This is a nanobody against an anti-sigma factor antagonist from Alphaproteobacteria. Every structure and every binding outcome here is computed, a judgement of predicted interface quality with no experiment behind it. Residues are numbered sequentially along each chain.

Target sequence: MNMTEEMRGEVLVLRLAEARLDASKAPALREELIRRVEAGHDRIVLDLSATEFMDSSGLGALVSGLKRMGARGTLAIAGAQGAVARLFQLTRMDRVFALHPSTDAALAQFGV

Starting nanobody, the first incumbent: QVQLQESGGGLVQAGGSLRLSCAASGNTSSILIMGWYRQAPGKEREFVAGINIQGGTDYADSVKGRFTISRDNAKNTVYLQMNSLKPEDTAVYYCAVETFNSDPGSLVTDYWGQGTQVTVSS

A model of the two together, with the target as the first chain:
Amino acid sequence: MNMTEEMRGEVLVLRLAEARLDASKAPALREELIRRVEAGHDRIVLDLSATEFMDSSGLGALVSGLKRMGARGTLAIAGAQGAVARLFQLTRMDRVFALHPSTDAALAQFGV
Amino acid sequence: QVQLQESGGGLVQAGGSLRLSCAASGNTSSILIMGWYRQAPGKEREFVAGINIQGGTDYADSVKGRFTISRDNAKNTVYLQMNSLKPEDTAVYYCAVETFNSDPGSLVTDYWGQGTQVTVSS
Repeated sequence: MNMTEEMRGEVLVLRLAEARLDASKAPALREELIRRVEAGHDRIVLDLSATEFMDSSGLGALVSGLKRMGARGTLAIAGAQGAVARLFQLTRMDRVFALHPSTDAALAQFGV
Repeated sequence: QVQLQESGGGLVQAGGSLRLSCAASGNTSSILIMGWYRQAPGKEREFVAGINIQGGTDYADSVKGRFTISRDNAKNTVYLQMNSLKPEDTAVYYCAVETFNSDPGSLVTDYWGQGTQVTVSS
């Protein structure tokens, strides 16, 4: 999984370098998200600005991470655009995920 | 498959309070949002309040400051505390849940309760 990570205060920033989040990538993304939640990260920004396509498998990976975190913290999505942003809207997952236009915007909401 | 059971409706005078409950059973692990809608006679069903699995809440403007949604995750139960009730709040109140399933062909599915009558007399 092409991904970088960085701590910004208490917030873990994960930047995905995958153009497509489909069935071939969803298991790895799910595993990476769950590992960080289980390690105690309760404030995560996932930057999807490099992702051009996501399907229901990719969305399922995000939902799995969200379910593992539950009410203990926040999994924020940053930089979703084009087809990816439309998928969140069409599935009404914008009512579930905290969506931001950029990682900087998401960090501002955490006070970072 | 999710089953929903509402309770707590009834008759109350204006300015009074009621607390609605909705217990979910079945495939409850698929639920991402729980909430309440209402339908007054001769009107369309409208959103009242919702709560997501991260604890985020949303309210219709007409009920903000008067209604509070909450949930008990251990019991898969959502509550709607309704204070300062007005005759305009008279409606059948429906519990609804939104589920997510990544299977092909069905991503989001809504389930509805049978509804509970709330009547606010002037």

### Mutant 1: positions 98, 101 and 108

Three replacements in CDR3 arrive together: E to D at position 98, N to D at position 101, and V to T at position 108. In the incumbent, E98 forms salt bridges with target R92 and R95, V108 rests against target T91, and N101 has no steady contact. What do the three do to the strength of the complex?

Prediction: They weaken it, by a large margin, and the incumbent stays. The modelled complex is too uncertain to read any new contacts from it. D keeps the charge of E on a shorter side chain, so reach may matter at position 98, but the three replacements cannot be separated.

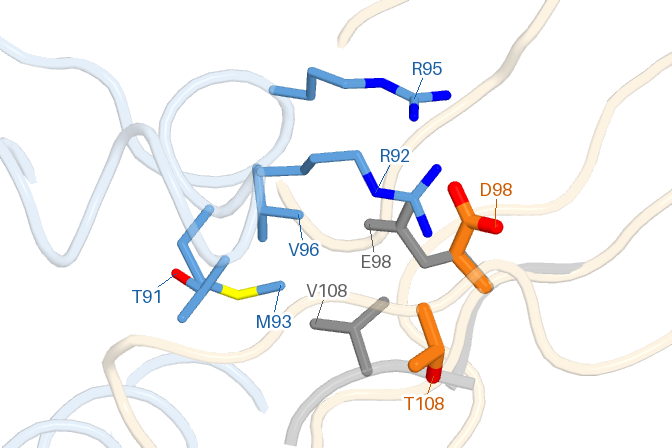
E to D at position 98 and V to T at position 108, old side chains gray, new ones orange, with target T91, R92, M93, R95 and V96 in blue; the mutant is laid onto the earlier pose. The close-ups each come from a single predicted structure, whose polar contacts are dashed; the discussion ignores those that don't recur across predictions.

### Mutant 2: position 102

The replacement is S to P at position 102, in CDR3. S102 makes only a marginal contact with target S56. Does the P102 variant bind the target more tightly than the incumbent does?

Prediction: Yes, more tightly, and it becomes the new incumbent. P102 now sits against target G60. A plausible reason is that the less polar, more rigid proline suits this spot better than a serine that was doing little.

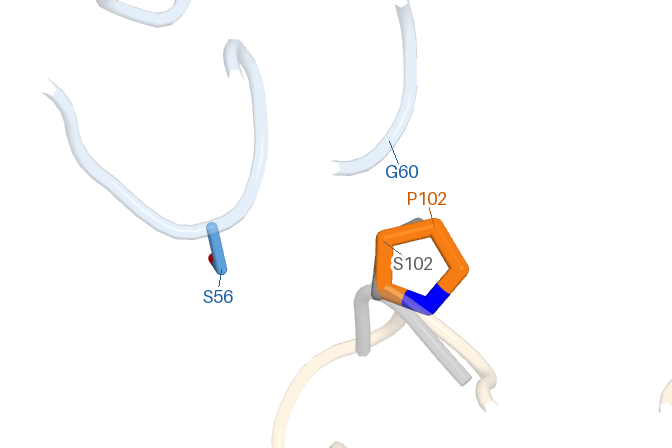
S to P at position 102, with target S56 and G60.

### Mutant 3: position 28

The replacement is T to I at position 28, in CDR1. T28 has no steady contact with the target. I'm tempted to drop this mutant from the panel. Would that mean missing a better binder?

Prediction: No, it binds about the same, and the incumbent stays. I28 has no steady contact either, which fits a position that seems to lie outside the working interface.

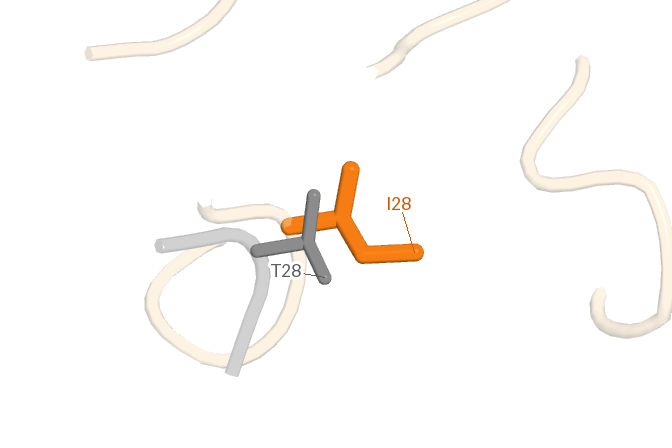
T to I at position 28, with no target residue close enough to be drawn.

### Mutant 4: position 54

The replacement is Q to W at position 54, in CDR2. Q54 lies against target L66, and its side chain hydrogen-bonds to the backbone of target L75 and V96. If you tried W here, what outcome for binding would you anticipate?

Prediction: A decline, and a large one; the incumbent stays. The model gives no trustworthy placement for W54. Tryptophan is much bulkier and lacks glutamine's amide, so it probably cannot replace those hydrogen bonds.

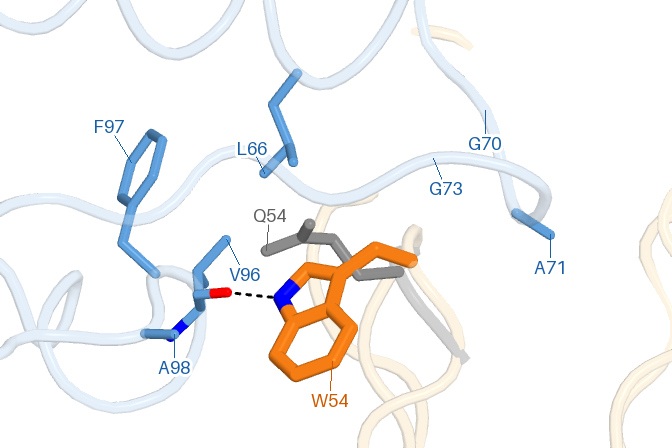
Q to W at position 54, with target L66, G70, A71, G73, V96, F97 and A98.

### Mutant 5: position 52

The replacement is N to V at position 52, in CDR2. The side chain of N52 hydrogen-bonds to the backbone of target R95. Is the V52 variant a stronger binder?

Prediction: No, it's a weaker binder, and the incumbent stays. V52 makes only slight contact with R95, and binder Q54 loses its hydrogen bond to the V96 backbone, although binder L107 gains contact with T91. Valine's side chain cannot hydrogen-bond, which likely accounts for much of the loss.

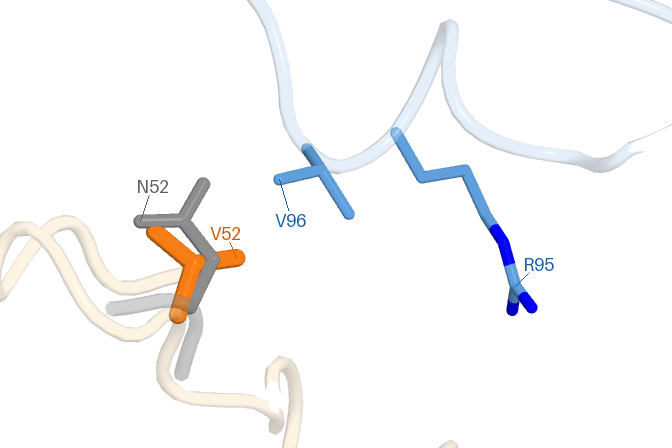
N to V at position 52, with target R95 and V96.

### Mutant 6: position 100

The replacement is F to K at position 100, in CDR3. F100 nestles among target L59, G60, V63 and M93. Does the K100 variant still hold onto the target as well as before?

Prediction: No, it holds on far less well, and the incumbent stays. No reliable pose emerges for K100. The likely reason is that a charged lysine is a poor substitute for an aromatic ring on a largely nonpolar surface.

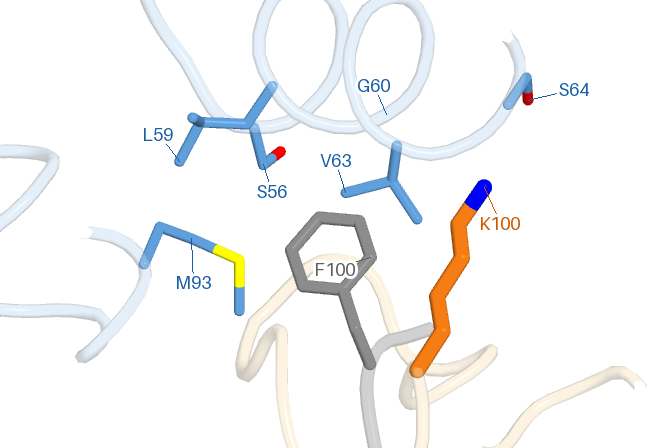
F to K at position 100, with target S56, L59, G60, V63, S64 and M93.

### Mutant 7: position 32

The replacement is L to V at position 32, in CDR1. L32 touches target V63, K67, M93 and V96. What does the change do to the strength of the complex?

Prediction: Nothing notable, so the incumbent stays. V32 keeps only the contact with V96. The shorter side chain reaches less, yet the loss has no visible cost; the contacts alone do not explain why.

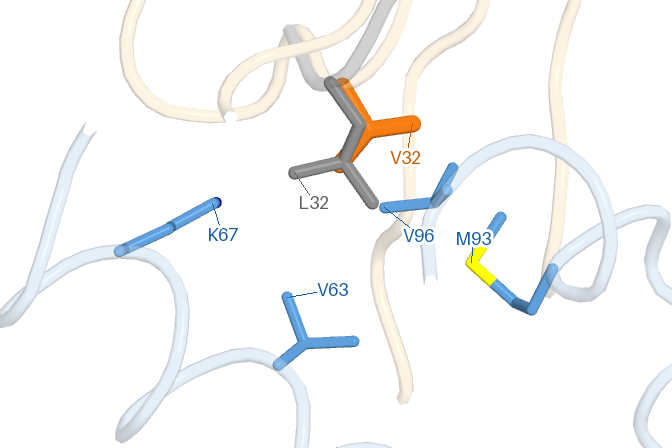
L to V at position 32, with target V63, K67, M93 and V96.

### Mutant 8: positions 28, 104 and 106

Three replacements arrive together: T to I at position 28 in CDR1, with P to S at position 104 and S to L at position 106 in CDR3. None of the three old residues has a steady target contact. Does this variant bind the target more tightly than the incumbent does?

Prediction: Yes, much more tightly, and it becomes the new incumbent. L106 now rests against target T91, S104 grazes S56, and I28 still touches nothing steadily. Elsewhere, binder L107 gains a backbone-to-backbone hydrogen bond with T91 and contact with R92, and Q54 gains T74, while the S29 backbone loses its hydrogen bond to K67. Since I28 alone changes little, the gain probably involves S104, L106 or both, but nothing separates them.

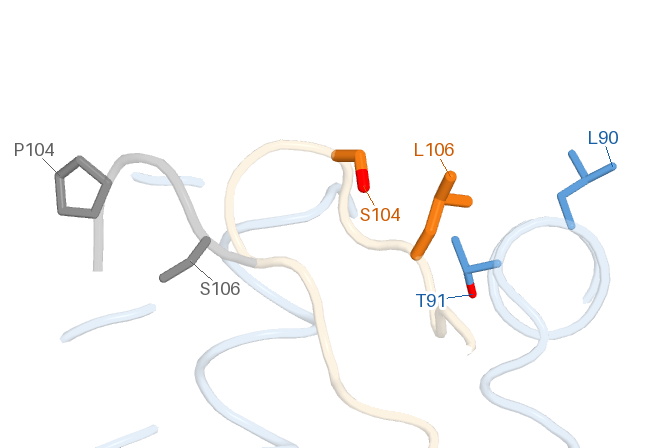
P to S at position 104 and S to L at position 106, with target L90 and T91; the old binder is laid onto the new pose.

### Mutant 9: position 109

The replacement is T to V at position 109, in CDR3. T109 only grazes target R92. I'm tempted to drop this one from the panel. Would that mean missing a better binder?

Prediction: Yes, keep it; it binds better and becomes the new incumbent. V109 has no steady contact with the target, so the contacts do not explain the gain.

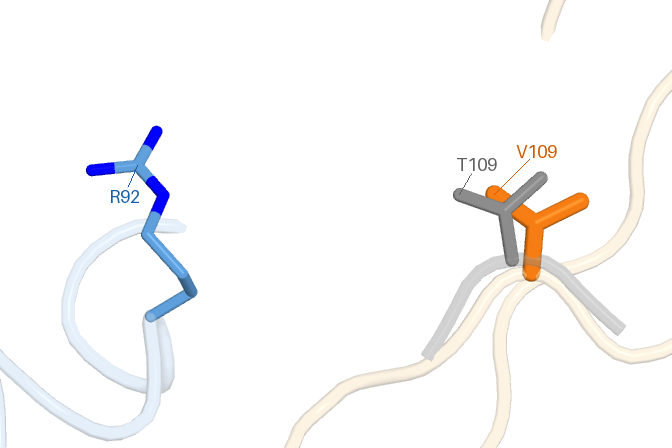
T to V at position 109, with target R92.

### Mutant 10: positions 33, 53 and 103

Three replacements arrive together: I to E at position 33 in CDR1, I to N at position 53 in CDR2, and D to N at position 103 in CDR3. I33 lies against target R95 and V96, I53 covers L66, K67 and G70, and D103 grazes S56. If you tried all three, what outcome for binding would you anticipate?

Prediction: A decline, and a large one; the incumbent stays. E33 forms a salt bridge with R95, but N53 keeps only faint contact with L66, G70 and A71, and binder Q54 loses its hydrogen bond to the V96 backbone. N103 still grazes S56. One new salt bridge evidently does not make up for the rest, perhaps because two nonpolar side chains are gone, though the blame cannot be divided.

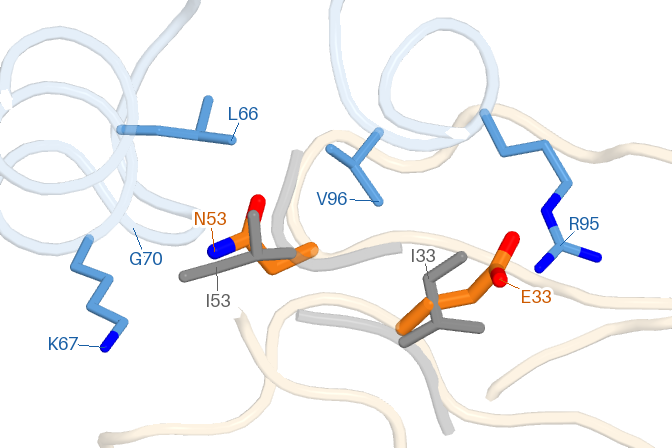
I to E at position 33 and I to N at position 53, with target L66, K67, G70, R95 and V96.

### Mutant 11: position 33

The replacement is I to Y at position 33, in CDR1. I33 touches target R95 and V96. Is the Y33 variant a stronger binder?

Prediction: No, it binds about as well, and the incumbent stays. Y33 keeps R95 but loses V96. Around it, binder F47 gains R95, N52 gains a hydrogen bond to the V96 backbone, and the salt bridge of E98 shifts from R95 to R92. These gains and losses may roughly cancel.

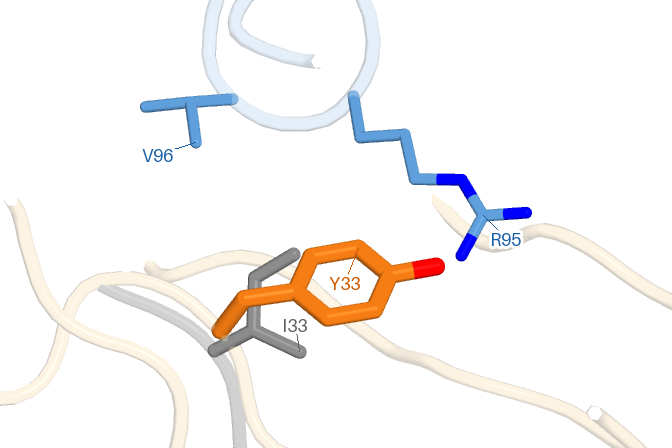
I to Y at position 33, with target R95 and V96.

### Mutant 12: position 54

The replacement is Q to D at position 54, in CDR2. Q54 touches target L66 and T74, and its side chain hydrogen-bonds to the backbone of L75 and V96. Does the D54 variant still hold onto the target as well as before?

Prediction: No, it holds on less well, and the incumbent stays. D54 only skims G70, G73, T74, L75 and A98, and both hydrogen bonds are gone. Aspartate is shorter and charged, so it likely cannot do glutamine's job here.

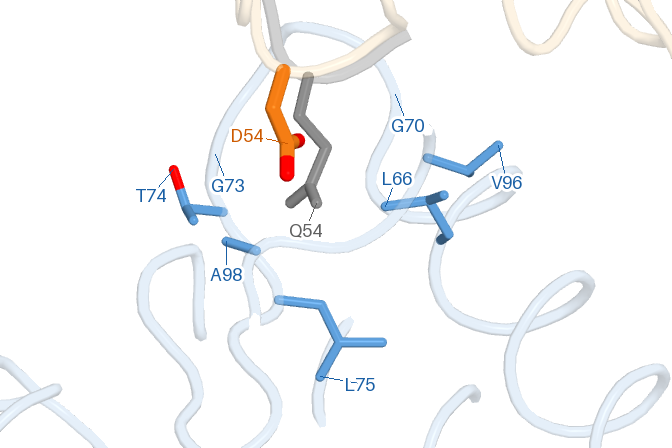
Q to D at position 54, with target L66, G70, G73, T74, L75, V96 and A98.

### Mutant 13: position 32

The replacement is L to F at position 32, in CDR1. L32 rests on target V63, K67 and V96. What does the change do to the strength of the complex?

Prediction: It weakens it, by a large margin, and the incumbent stays. F32 actually touches more of the target, adding L66 and M93, but binder F100 loses G60 and L107 loses R95. The bulkier ring may disturb its neighbors, though the contacts only hint at this.

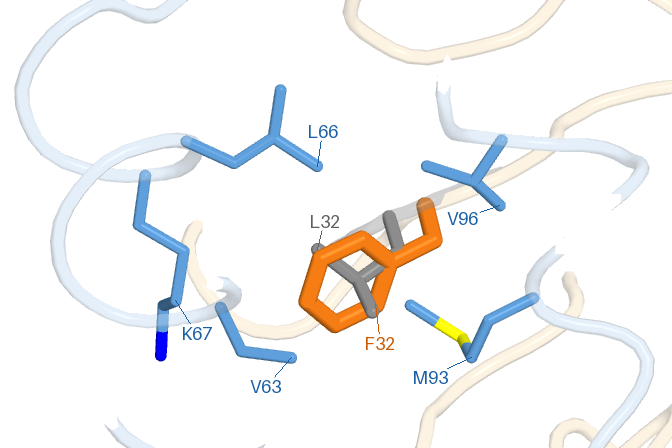
L to F at position 32, with target V63, L66, K67, M93 and V96.

### Mutant 14: position 107

The replacement is L to D at position 107, in CDR3. L107 shares a backbone-to-backbone hydrogen bond with target T91 and lies against R92, M93, R95 and V96. Does the D107 variant bind the target more tightly than the incumbent does?

Prediction: No, far less tightly, and the incumbent stays. D107 has no steady contact at all, and new backbone hydrogen bonds from binder S29 to K67 and I53 to A71 do not compensate. A small charged side chain probably cannot replace leucine's nonpolar contact, even with arginines nearby.

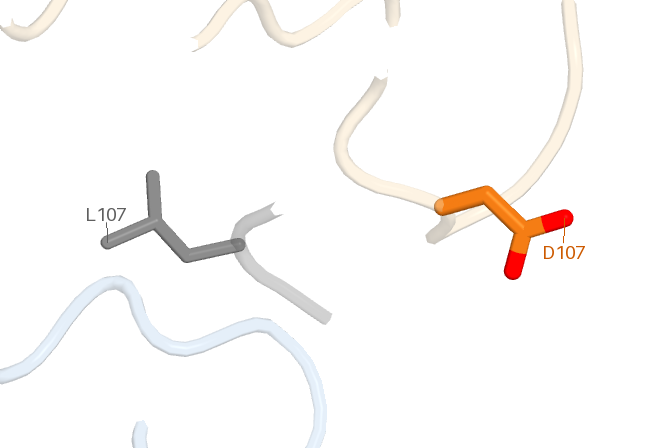
L to D at position 107, the old binder laid onto the new pose, with no target residue close enough to be drawn.

### Mutant 15: position 103

The replacement is D to E at position 103, in CDR3. D103 grazes target S56. I'm tempted to drop this one from the panel. Would that mean missing a better binder?

Prediction: No, it binds about the same, and the incumbent stays. E103 grazes S56 just as D103 did. The charge is unchanged and the contact was slight, so little seems to be at stake.

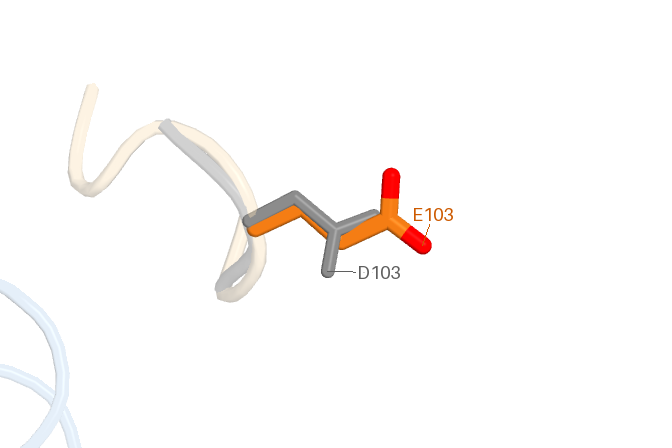
D to E at position 103, with no target residue close enough to be drawn.

### Mutant 16: position 98

The replacement is E to W at position 98, in CDR3. E98 holds a salt bridge with target R95. If you tried W here, what outcome for binding would you anticipate?

Prediction: A decline, and the incumbent stays. W98 makes only a slight contact with R95. Tryptophan carries no charge, so the salt bridge is lost, which is the likely reason.

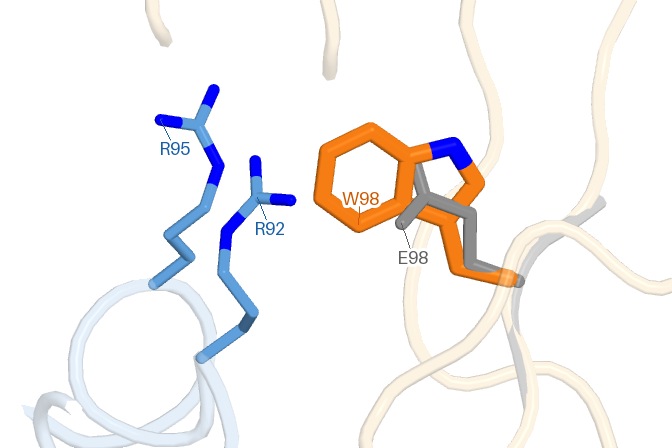
E to W at position 98, with target R92 and R95.

### Mutant 17: positions 29, 32 and 106

Three replacements arrive together: S to W at position 29 and L to V at position 32, both in CDR1, and L to I at position 106 in CDR3. S29 grazes target K67, L32 touches V63, K67 and V96, and L106 rests against T91. Is this variant a stronger binder?

Prediction: No, it's a much weaker binder, and the incumbent stays. W29 still only grazes K67, V32 keeps V96 alone, and I106 barely reaches T91. Binder I53 also loses G70, and L107 loses R95. Contact thins in several places, but no single replacement can be blamed.

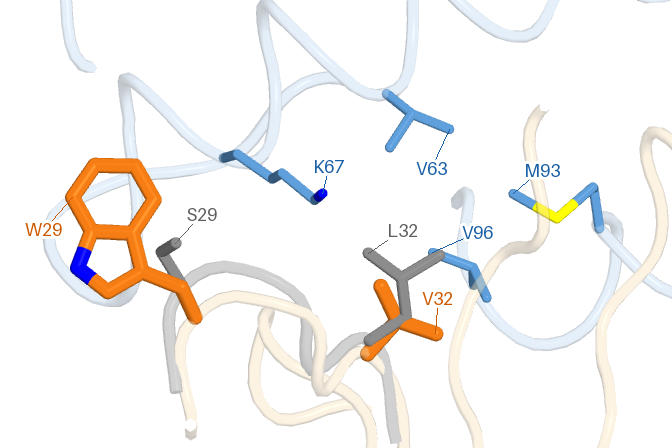
S to W at position 29 and L to V at position 32, with target V63, K67, M93 and V96.

### The final design

The best design overall is the incumbent set by V109. It carries I28, P102, S104, L106 and V109, and is predicted to bind far better than the start.

Final nanobody: QVQLQESGGGLVQAGGSLRLSCAASGNISSILIMGWYRQAPGKEREFVAGINIQGGTDYADSVKGRFTISRDNAKNTVYLQMNSLKPEDTAVYYCAVETFNPDSGLLVVDYWGQGTQVTVSS

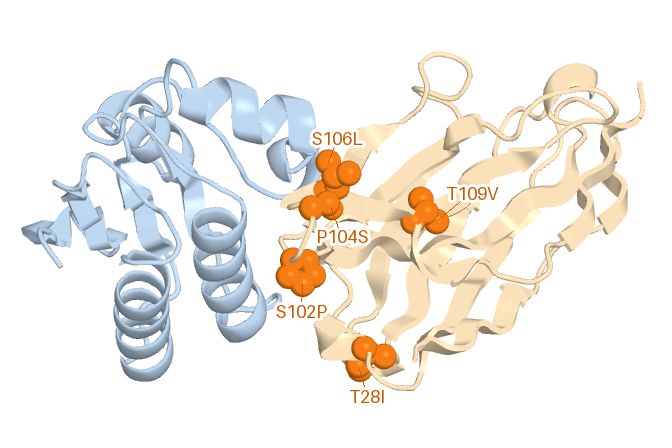
The whole final complex, target pale blue and binder pale orange, with the side chains that differ from the start as orange spheres.

### What this target wants from a binder

The predictions favor a nonpolar core ringed by a few well-placed polar groups. At position 100, keep the aromatic F against target L59, G60, V63 and M93; lysine fails there. At position 107, keep L beside T91, R92, M93, R95 and V96; aspartate fails. Position 32 favors a modest aliphatic side chain: L works, V alone costs nothing notable in an earlier incumbent, and F is too much.

The polar positions are particular. Q54 and N52 hydrogen-bond to the target's backbone, and neither W nor D replaces Q, nor V replaces N. E98 answers the target's arginines, and W there is worse; D is untested on its own.

Position 33 accepts I or Y. I53 looks useful, but its loss is seen only alongside other changes. P102 and V109 each help alone, the latter for no visible reason. L106 and S104 arrive in a much better design, with their shares unresolved. Positions 28 and 103 tolerate the single changes tried.

Above all, avoid putting charge or excess bulk where a side chain already fits, and do not count contacts alone: F32 touches more of the target and is still predicted to bind far worse.